A lysine with a glutamate one helical turn away marks the edge of this site on 30S ribosomal protein S18. Beside that charged pair, isoleucines and leucines form a greasy patch flanked by aromatic loop residues. The binder is an antibody Fv, numbered sequentially along each chain. All complexes here are modeled, and all binding outcomes are predictions rather than measurements.

The target: MIDNIISNSVLFNKTTNSLKNDKCPLEGVDINYKNPELLRKFISKGGRILPRRLTGVCAKNQRKLCEAVKIARILALLPFAQI

The starting antibody: VH: DVQLQESGPSLVKPSQTLSLTCSVTGDSVTKDAWSWIRKFPGNRLEYMGYVNFQGKTNYNPSLKSRISITRDTSKNQYYLDLNSVTTEDTATYYCANLLQYYWGQGTLVTVSA VL: DIVLTQSPATLSVTPGNSVSLSCRASQSIDKDLHWYQQKSHESPRLLIKYADRLLSGIPSRFSGSGSGTDFTLSINSVETEDFGMYFCQQWNSPPLTFGGGTKLEIK

Computed backbone of the complex, before any changes:
């Protein structure tokens, strides 16, 4: 969880890792539907995809995340969002 | 290098069960989701269903009472069983991984008395 | 079920000319639409995913556009190898559904 999958708090993926790095938490991460454990970290308990302001995910990777979650929902790997 | 190959009978009589096998090489049926699709005469495509890496299935509601998709992970194969067929089930049947865009070559199954 | 309506059913074109194929969804599917090509005696081949993202290895003369309910596949300067069936498929809501297809044939 700590290495290449970054929460909003701390980055630990390299010997040169810096706490002041503003990089997207999903930078360099393979964002795909096959890893629902990764995707779950970016969805709420109600199944809604967390907004970028809460996760720090960049716009580009947010789009990839949304697409991966949509595929995972179709394949019954993740729940659909509740209204 | 992923290949999907359909096998099974080319002729099935009405009211019988149509049973097909998809043999997968170059990837594992324990990963991903594995689908069956058919193409009717006249070129209409119908998504039939899948079995995913957790063994969970999802079927087109139009086929729900008649369809079963299963897998055998030791043989790296997955299967289609379609019960109580009629001549309207005559089609070319494809196995496919729709997420990685791999399709088998298709096998024509004719339902005829 | 989401119904995808493709038009025209048959499109005759002289090689070198450009064409556009239409797919209309019965409800909004955002950009969750894929385009397939199927030539005679071959399996379907994915050309475009998510309305406008061309797959690697597909000629750049193919392009896609649209969002919501109206989608278009465009082929700039049709080549003889492009003749065949074209299908749209939605990935928005189960069950996954395909359009009825457009046959692209030589004029």
């Amino acid at each position: 969880m700590i290495d290449n999958i970054i929460s909003n708090s701390v980055l630990f993926n390299k010997t040169t890792n810096s706490l002041k790095n503003d990089k997207c938490p999903l930078e360099g991460v393979d964002i795909n539907y096959k890893n629902p454990e990764l995707l779950r970290k970016f969805i709420s308990k109600g199944g809604r995809i967390l907004p970028r302001r809460l996760t720090g995910v960049c716009a580009k990777n947010q789009r990839k995340l949304c697409e991966a979650v949509k595929i995972a929902r179709i394949l019954a790997l993740l729940p659909f969002a509740q209204i | 290098d992923v290949q999907l190959q359909e096998s099974g009978p080319s002729l099935v009589k009405p009211s019988q069960t149509l049973s097909l096998t998809c043999s997968v090489t170059g990837d594992s049926v324990t990963k991903d989701a594995w689908s069956w699709i058919r193409k009717f005469p006249g070129n209409r495509l119908e998504y039939m269903g899948y079995v995913n890496f957790q063994g969970k299935t999802n079927y087109n509601p139009s086929l729900k009472s008649r369809i079963s998709i299963t897998r055998d992970t030791s043989k790296n194969q997955y299967y289609l069983d379609l019960n109580s067929v009629t001549t309207e089930d005559t089609a070319t049947y494809y196995c496919a991984n729709l997420l990685q865009y791999y399709w088998g070559q298709g096998t024509l199954v004719t339902v005829s008395a | 079920d989401i119904v995808l309506t493709q038009s025209p059913a048959t499109l005759s074109v002289t090689p070198g000319n450009s064409v556009s194929l239409s797919c209309r969804a019965s409800q909004s599917i955002d950009k969750d639409l894929h385009w397939y090509q199927q030539k005679s005696h071959e399996s379907p081949r994915l050309l475009i995913k998510y309305a406008d993202r061309l797959l690697s290895g597909i000629p750049s003369r193919f392009s896609g556009s649209g969002s919501g309910t109206d989608f278009t596949l465009s082929i700039n300067s049709v080549e003889t190898e492009d003749f065949g069936m074209y299908f749209c498929q939605q990935w928005n809501s189960p069950p996954l559904t395909f359009g009825g297809g457009t046959k692209l044939e030589i004029k």

Each mutant is built on and compared with the baseline, the best design so far.

## Two CDR-H2 positions

What do heavy-chain N52T and K56R do together? N52 hydrogen-bonds to the backbone of target L75, while K56 grazes target A76. The pair is predicted to stabilize the complex and becomes the baseline. T52 packs against L75 in place of the hydrogen bond, R56 still only grazes A76, and light-chain L96 loses contact with target I74. Threonine's methyl group may suit the leucine, though either substitution could be responsible.

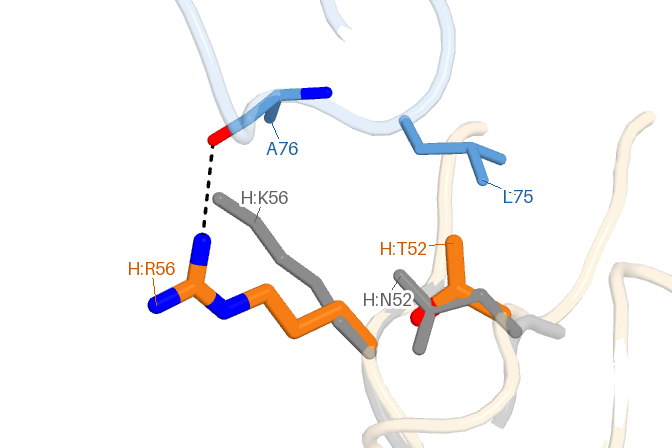
Heavy-chain N52T and K56R near target L75 and A76, the old binder overlaid on the new pose, with old side chains gray, new ones orange and target residues blue. Throughout, dashed lines are the polar contacts of just the one model drawn; the text follows the consensus of the predictions, so the two can differ.

## A charge reversal

How does heavy-chain L98I fare with light-chain D32K? L98 brushes target I74 and L75, and D32 forms a salt bridge with target K70. Predicted binding is sharply reduced, and the model finds no convincing placement. Lysine facing lysine is a plausible cause, but L98I may contribute.

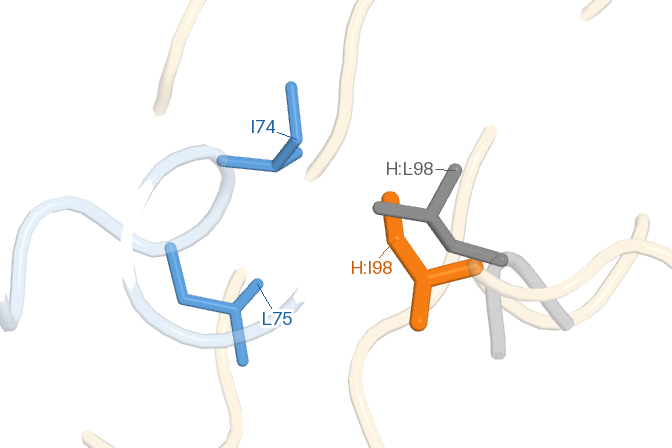
Heavy-chain L98I near target I74 and L75, overlaid on the baseline pose.

## A shorter side chain in CDR-H3

What happens with heavy-chain L99V alone? L99 rests against target Y33 and I71. The mutant is predicted to bind more tightly and is carried forward. Valine keeps both contacts, while heavy-chain A33 now packs against target L75 and heavy-chain K31 gains a backbone hydrogen bond to target K34. The smaller side chain probably lets neighboring CDR-H1 settle closer.

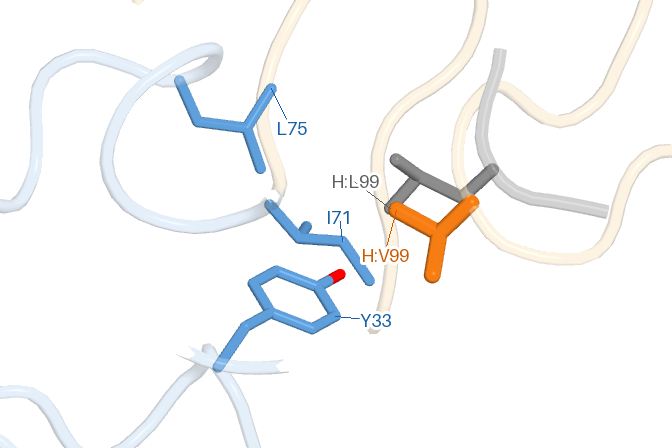
Heavy-chain L99V with target Y33, I71 and L75.

## Histidine, glutamate and valine

What follows from heavy-chain T52H with light-chain L55E and W91V? T52 lies against target L75, L55 has no consistent target contact, and W91 covers target I71 and I74. The combination is computed to be unfavorable. H52 retains the L75 contact, E55 finds no partner, and V91 hardly reaches I74. A backbone hydrogen bond from heavy-chain K31 to target K34 gives way to one from heavy-chain D32 to target Y33. These changes do not single out a cause.

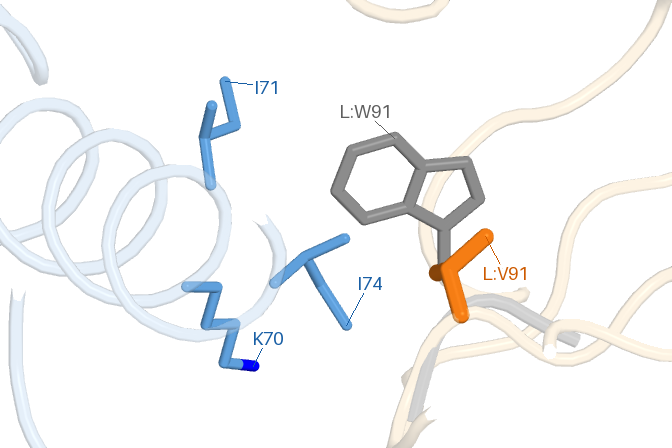
Light-chain W91V with target K70, I71 and I74.

## Neighboring valines

What if heavy-chain T52H and light-chain W91V come with light-chain N92V instead? T52 and W91 start with the same contacts, and N92 skims target I74 and F80. Predicted binding is improved, making this the baseline.

H52 both packs against target L75 and hydrogen-bonds to its backbone, while the valines make only glancing contact. Heavy-chain R56 settles onto target A76 and light-chain R53 onto target E67, though light-chain P94 leaves F80. The same backbone hydrogen bond swap recurs. Since both mutants lose the tryptophan, their difference points to adding N92V, omitting L55E, or both.

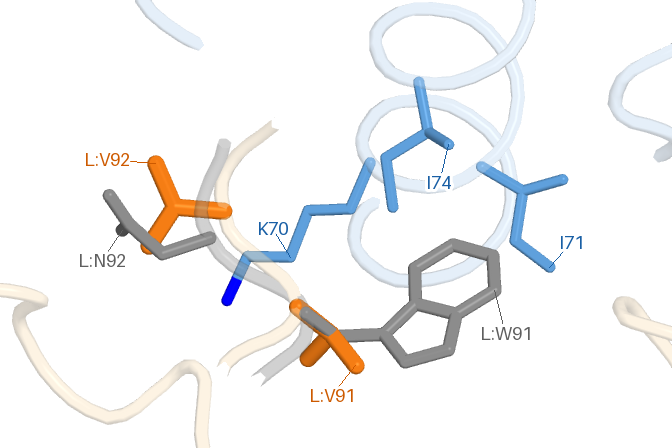
Light-chain W91V and N92V with target K70, I71 and I74.

## Two charges and a glycine

How do light-chain Y50R, V91G and L96K affect the interface? Y50 lies across target E67 and K70, L96 is back against target I74, and V91 brushes that isoleucine. The mutant is predicted to bind far more weakly, with no reliable pose. Positive charges beside K70 and greasy I74 could be costly, as could a more flexible loop.

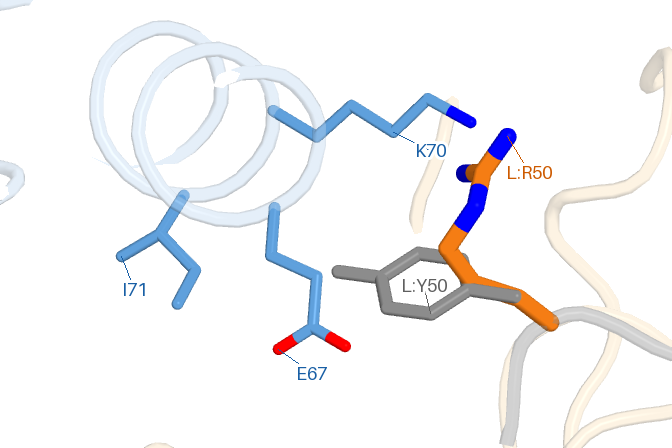
Light-chain Y50R near target E67, K70 and I71, overlaid on the baseline pose.

## Away from direct contact

Do heavy-chain W34Y and N58D matter? Neither original residue touches the target consistently. The pair is computed to be favorable, and both substitutions are kept. The new residues make no steady contact either, but the earlier swap reverses: heavy-chain K31 regains its backbone hydrogen bond to target K34, and heavy-chain D32 loses its backbone bond to target Y33. The effect may be indirect, and the contacts do not explain it.

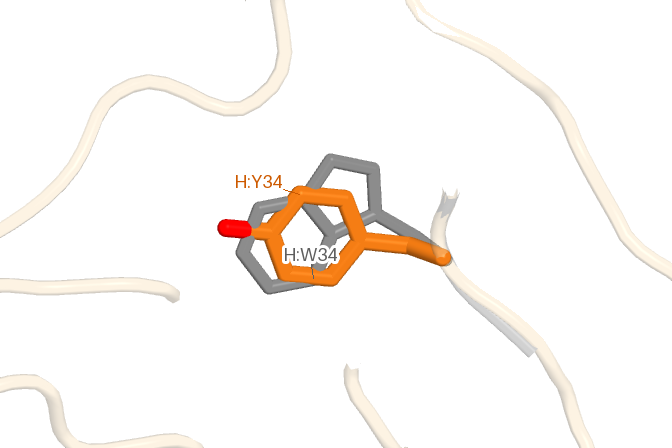
Heavy-chain W34Y, with no target residue close enough to draw.

## Small hydroxyl side chains

What about heavy-chain K31S with light-chain S93T? K31 has its backbone hydrogen bond to target K34, and S93 sits against target F80. Predicted binding is unchanged, so the baseline stays. Both contacts survive, as one might expect of a backbone bond and a conservative substitution.

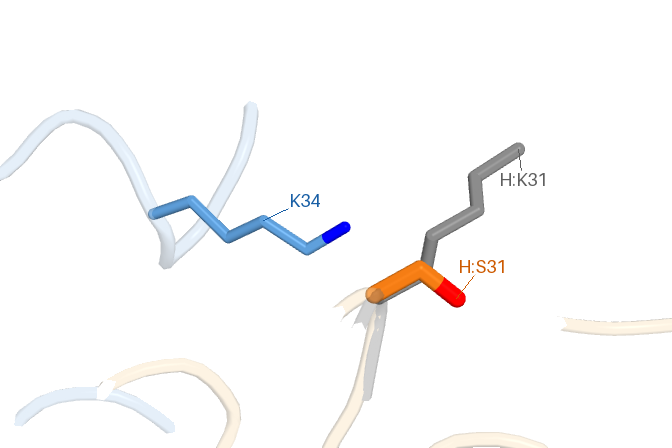
Heavy-chain K31S with target K34.

## Two nonpolar contacts

What is the effect of heavy-chain F53L plus light-chain L96S? F53 spans target Y33, K34 and L77, while L96 meets target I74. The pair is predicted to destabilize the complex severely, and its pose is uncertain. Shrinking both side chains likely removes too much hydrophobic packing, though their shares cannot be separated.

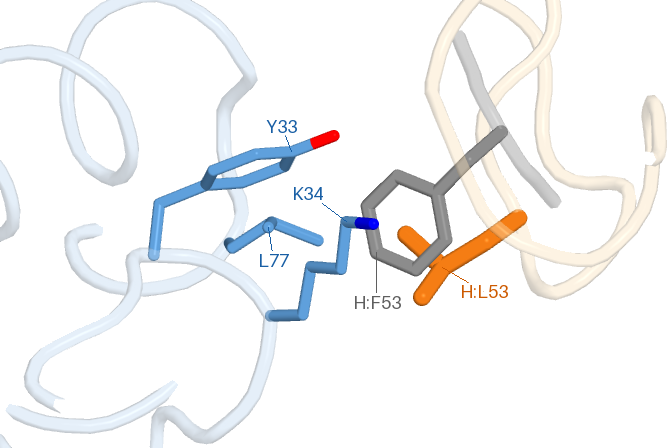
Heavy-chain F53L with target Y33, K34 and L77.

## Replacing two positive charges

Where do heavy-chain K31E and R56L lead? K31 bonds to target K34 through the backbone, and R56 packs against target A76. The computed effect is about neutral, and neither is kept. E31 adds a salt bridge to K34, while L56 only skims target L75 and A76. An exposed salt bridge may be worth little, or looser packing may offset it.

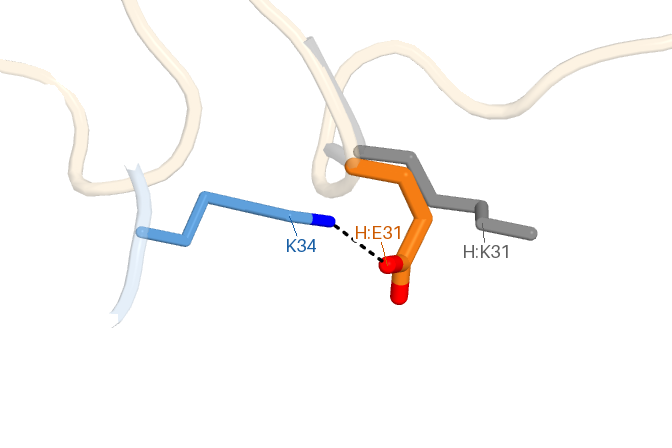
Heavy-chain K31E with target K34.

## Two phenylalanines and an asparagine

How does the light chain respond to Y50F, V91N and S93F? Y50 contacts target E67 and K70, V91 grazes target I74, and S93 meets target F80. The set is computed to be strongly unfavorable, leaving no trustworthy pose. The missing hydroxyl, a polar amide near I74 and crowding at F80 are all possible reasons.

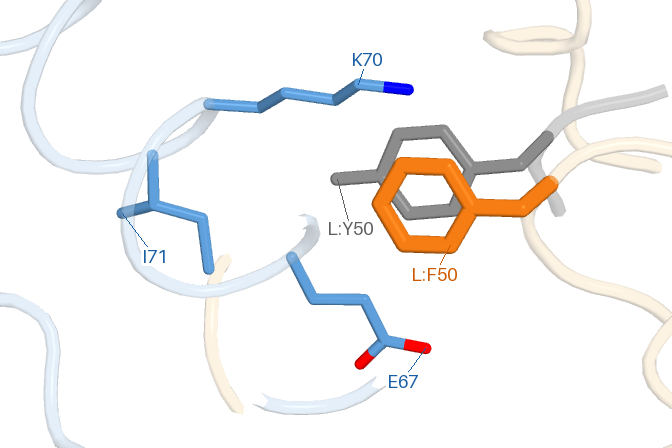
Light-chain Y50F with target E67, K70 and I71.

## The CDR-H2 tyrosine

What does heavy-chain Y50L do by itself? Y50 packs against target I74 and L75 and hydrogen-bonds to the I74 backbone. Predicted binding is greatly reduced. Leucine keeps only the L75 contact, and heavy-chain R56 slips off target A76. Tyrosine seems to fit because it supplies both a ring for the greasy patch and a hydroxyl for the backbone.

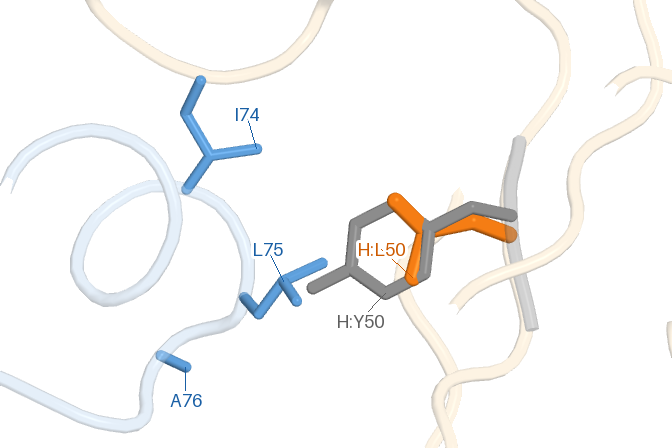
Heavy-chain Y50L with target I74, L75 and A76.

## An added hydroxyl

Does heavy-chain F53Y make a difference? F53 nestles against target Y33, K34 and L77. The mutant is predicted to bind about as tightly, and the baseline stands. Tyrosine keeps all those contacts, suggesting that the ring does the work and the hydroxyl adds little.

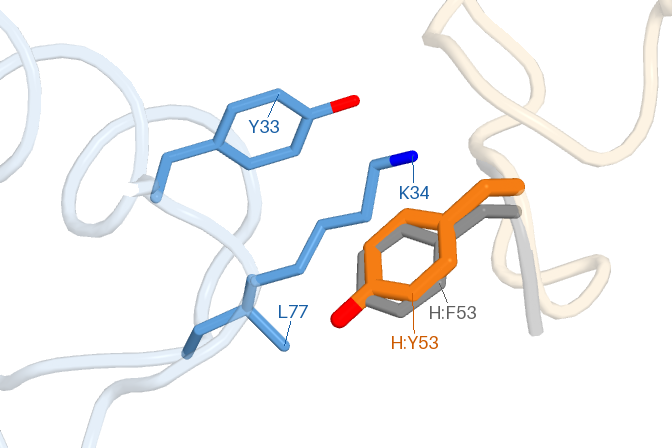
Heavy-chain F53Y with target Y33, K34 and L77.

## Two residues around I74

What if heavy-chain Y50L is paired with light-chain L96M? Both original residues touch target I74, with Y50 also reaching target L75. This mutant is predicted to bind much more weakly. M96 holds I74 and light-chain P94 regains target F80, but L50 lacks the hydrogen bond, and heavy-chain H52 and R56 lose their packing. Given the result for Y50L alone, methionine apparently cannot make up for the missing tyrosine.

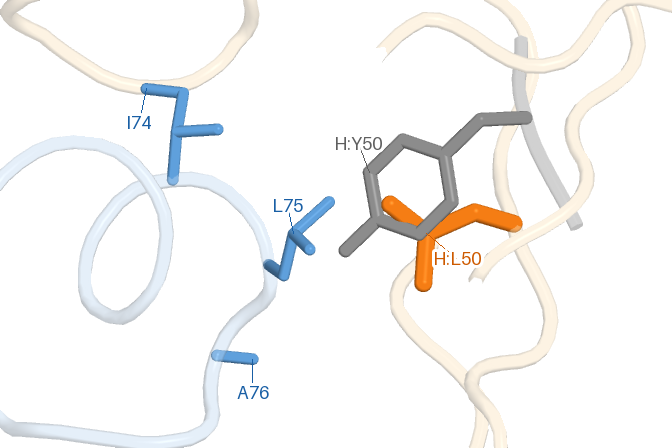
Heavy-chain Y50L with target I74, L75 and A76.

## Removing a side chain

What comes of heavy-chain D32G? This aspartate hydrogen-bonds to target Y33. Predicted binding is essentially unchanged, and the substitution is not kept. Glycine scarcely touches Y33, while heavy-chain H52 recovers a hydrogen bond to the target L75 backbone that had lapsed in the baseline. The aspartate's bond may be minor, or one bond may compensate for the other.

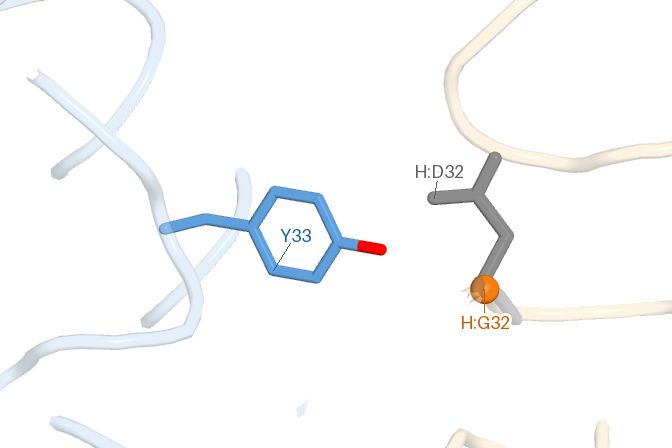
Heavy-chain D32G with target Y33.

## A ring beside A76

How does heavy-chain R56H compare? R56 leans on target A76. The substitution is computed to be roughly neutral, leaving the baseline in place. Histidine makes the same contact, so arginine's charge is probably not essential here.

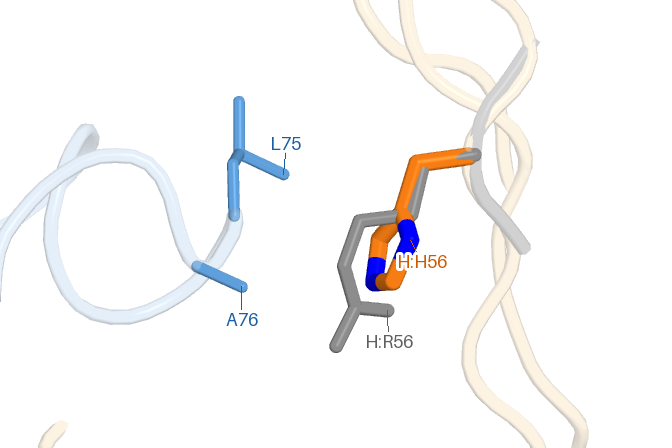
Heavy-chain R56H with target L75 and A76.

## What the target asks for

The best design carries heavy-chain W34Y, N52H, K56R, N58D and L99V, with light-chain W91V and N92V. It has a confidently modeled interface and is predicted to bind far more tightly than the starting antibody.

Its sequence: VH: DVQLQESGPSLVKPSQTLSLTCSVTGDSVTKDAYSWIRKFPGNRLEYMGYVHFQGRTDYNPSLKSRISITRDTSKNQYYLDLNSVTTEDTATYYCANLVQYYWGQGTLVTVSA VL: DIVLTQSPATLSVTPGNSVSLSCRASQSIDKDLHWYQQKSHESPRLLIKYADRLLSGIPSRFSGSGSGTDFTLSINSVETEDFGMYFCQQVVSPPLTFGGGTKLEIK

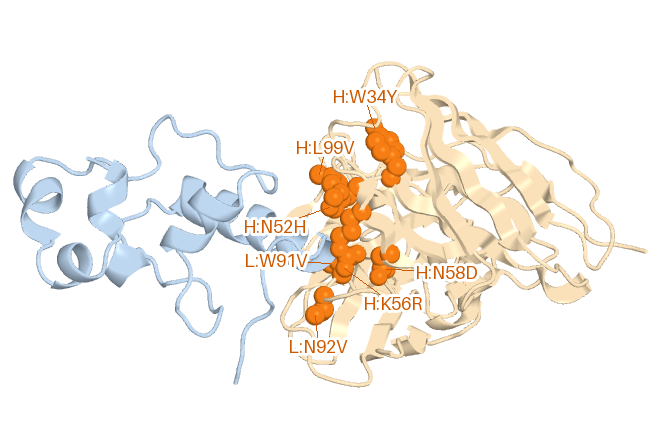
The final complex, with the target pale blue, the binder pale orange and side chains that differ from the start as orange spheres.

The predictions favor nonpolar cover for target I71, I74 and L75, combined with hydrogen bonding to the nearby backbone. The clearest evidence supports tyrosine at heavy-chain 50, and valine over leucine at heavy-chain 99. Histidine at heavy-chain 52 and leucine at light-chain 96 add packing, while either phenylalanine or tyrosine at heavy-chain 53 suits target Y33, K34 and L77.

At the charged edge, the favored design pairs light-chain D32 with target K70 and light-chain K49 and R53 with target E67, and lays light-chain Y50 across both target residues. Heavy-chain 31, 32 and 56 appear tolerant.

Above all, the predictions argue against trading heavy-chain Y50 for leucine. More tentatively, since these changes came only in combinations, they discourage positive charges facing target K70, polar residues against target I74, and loss of the ring at heavy-chain 53.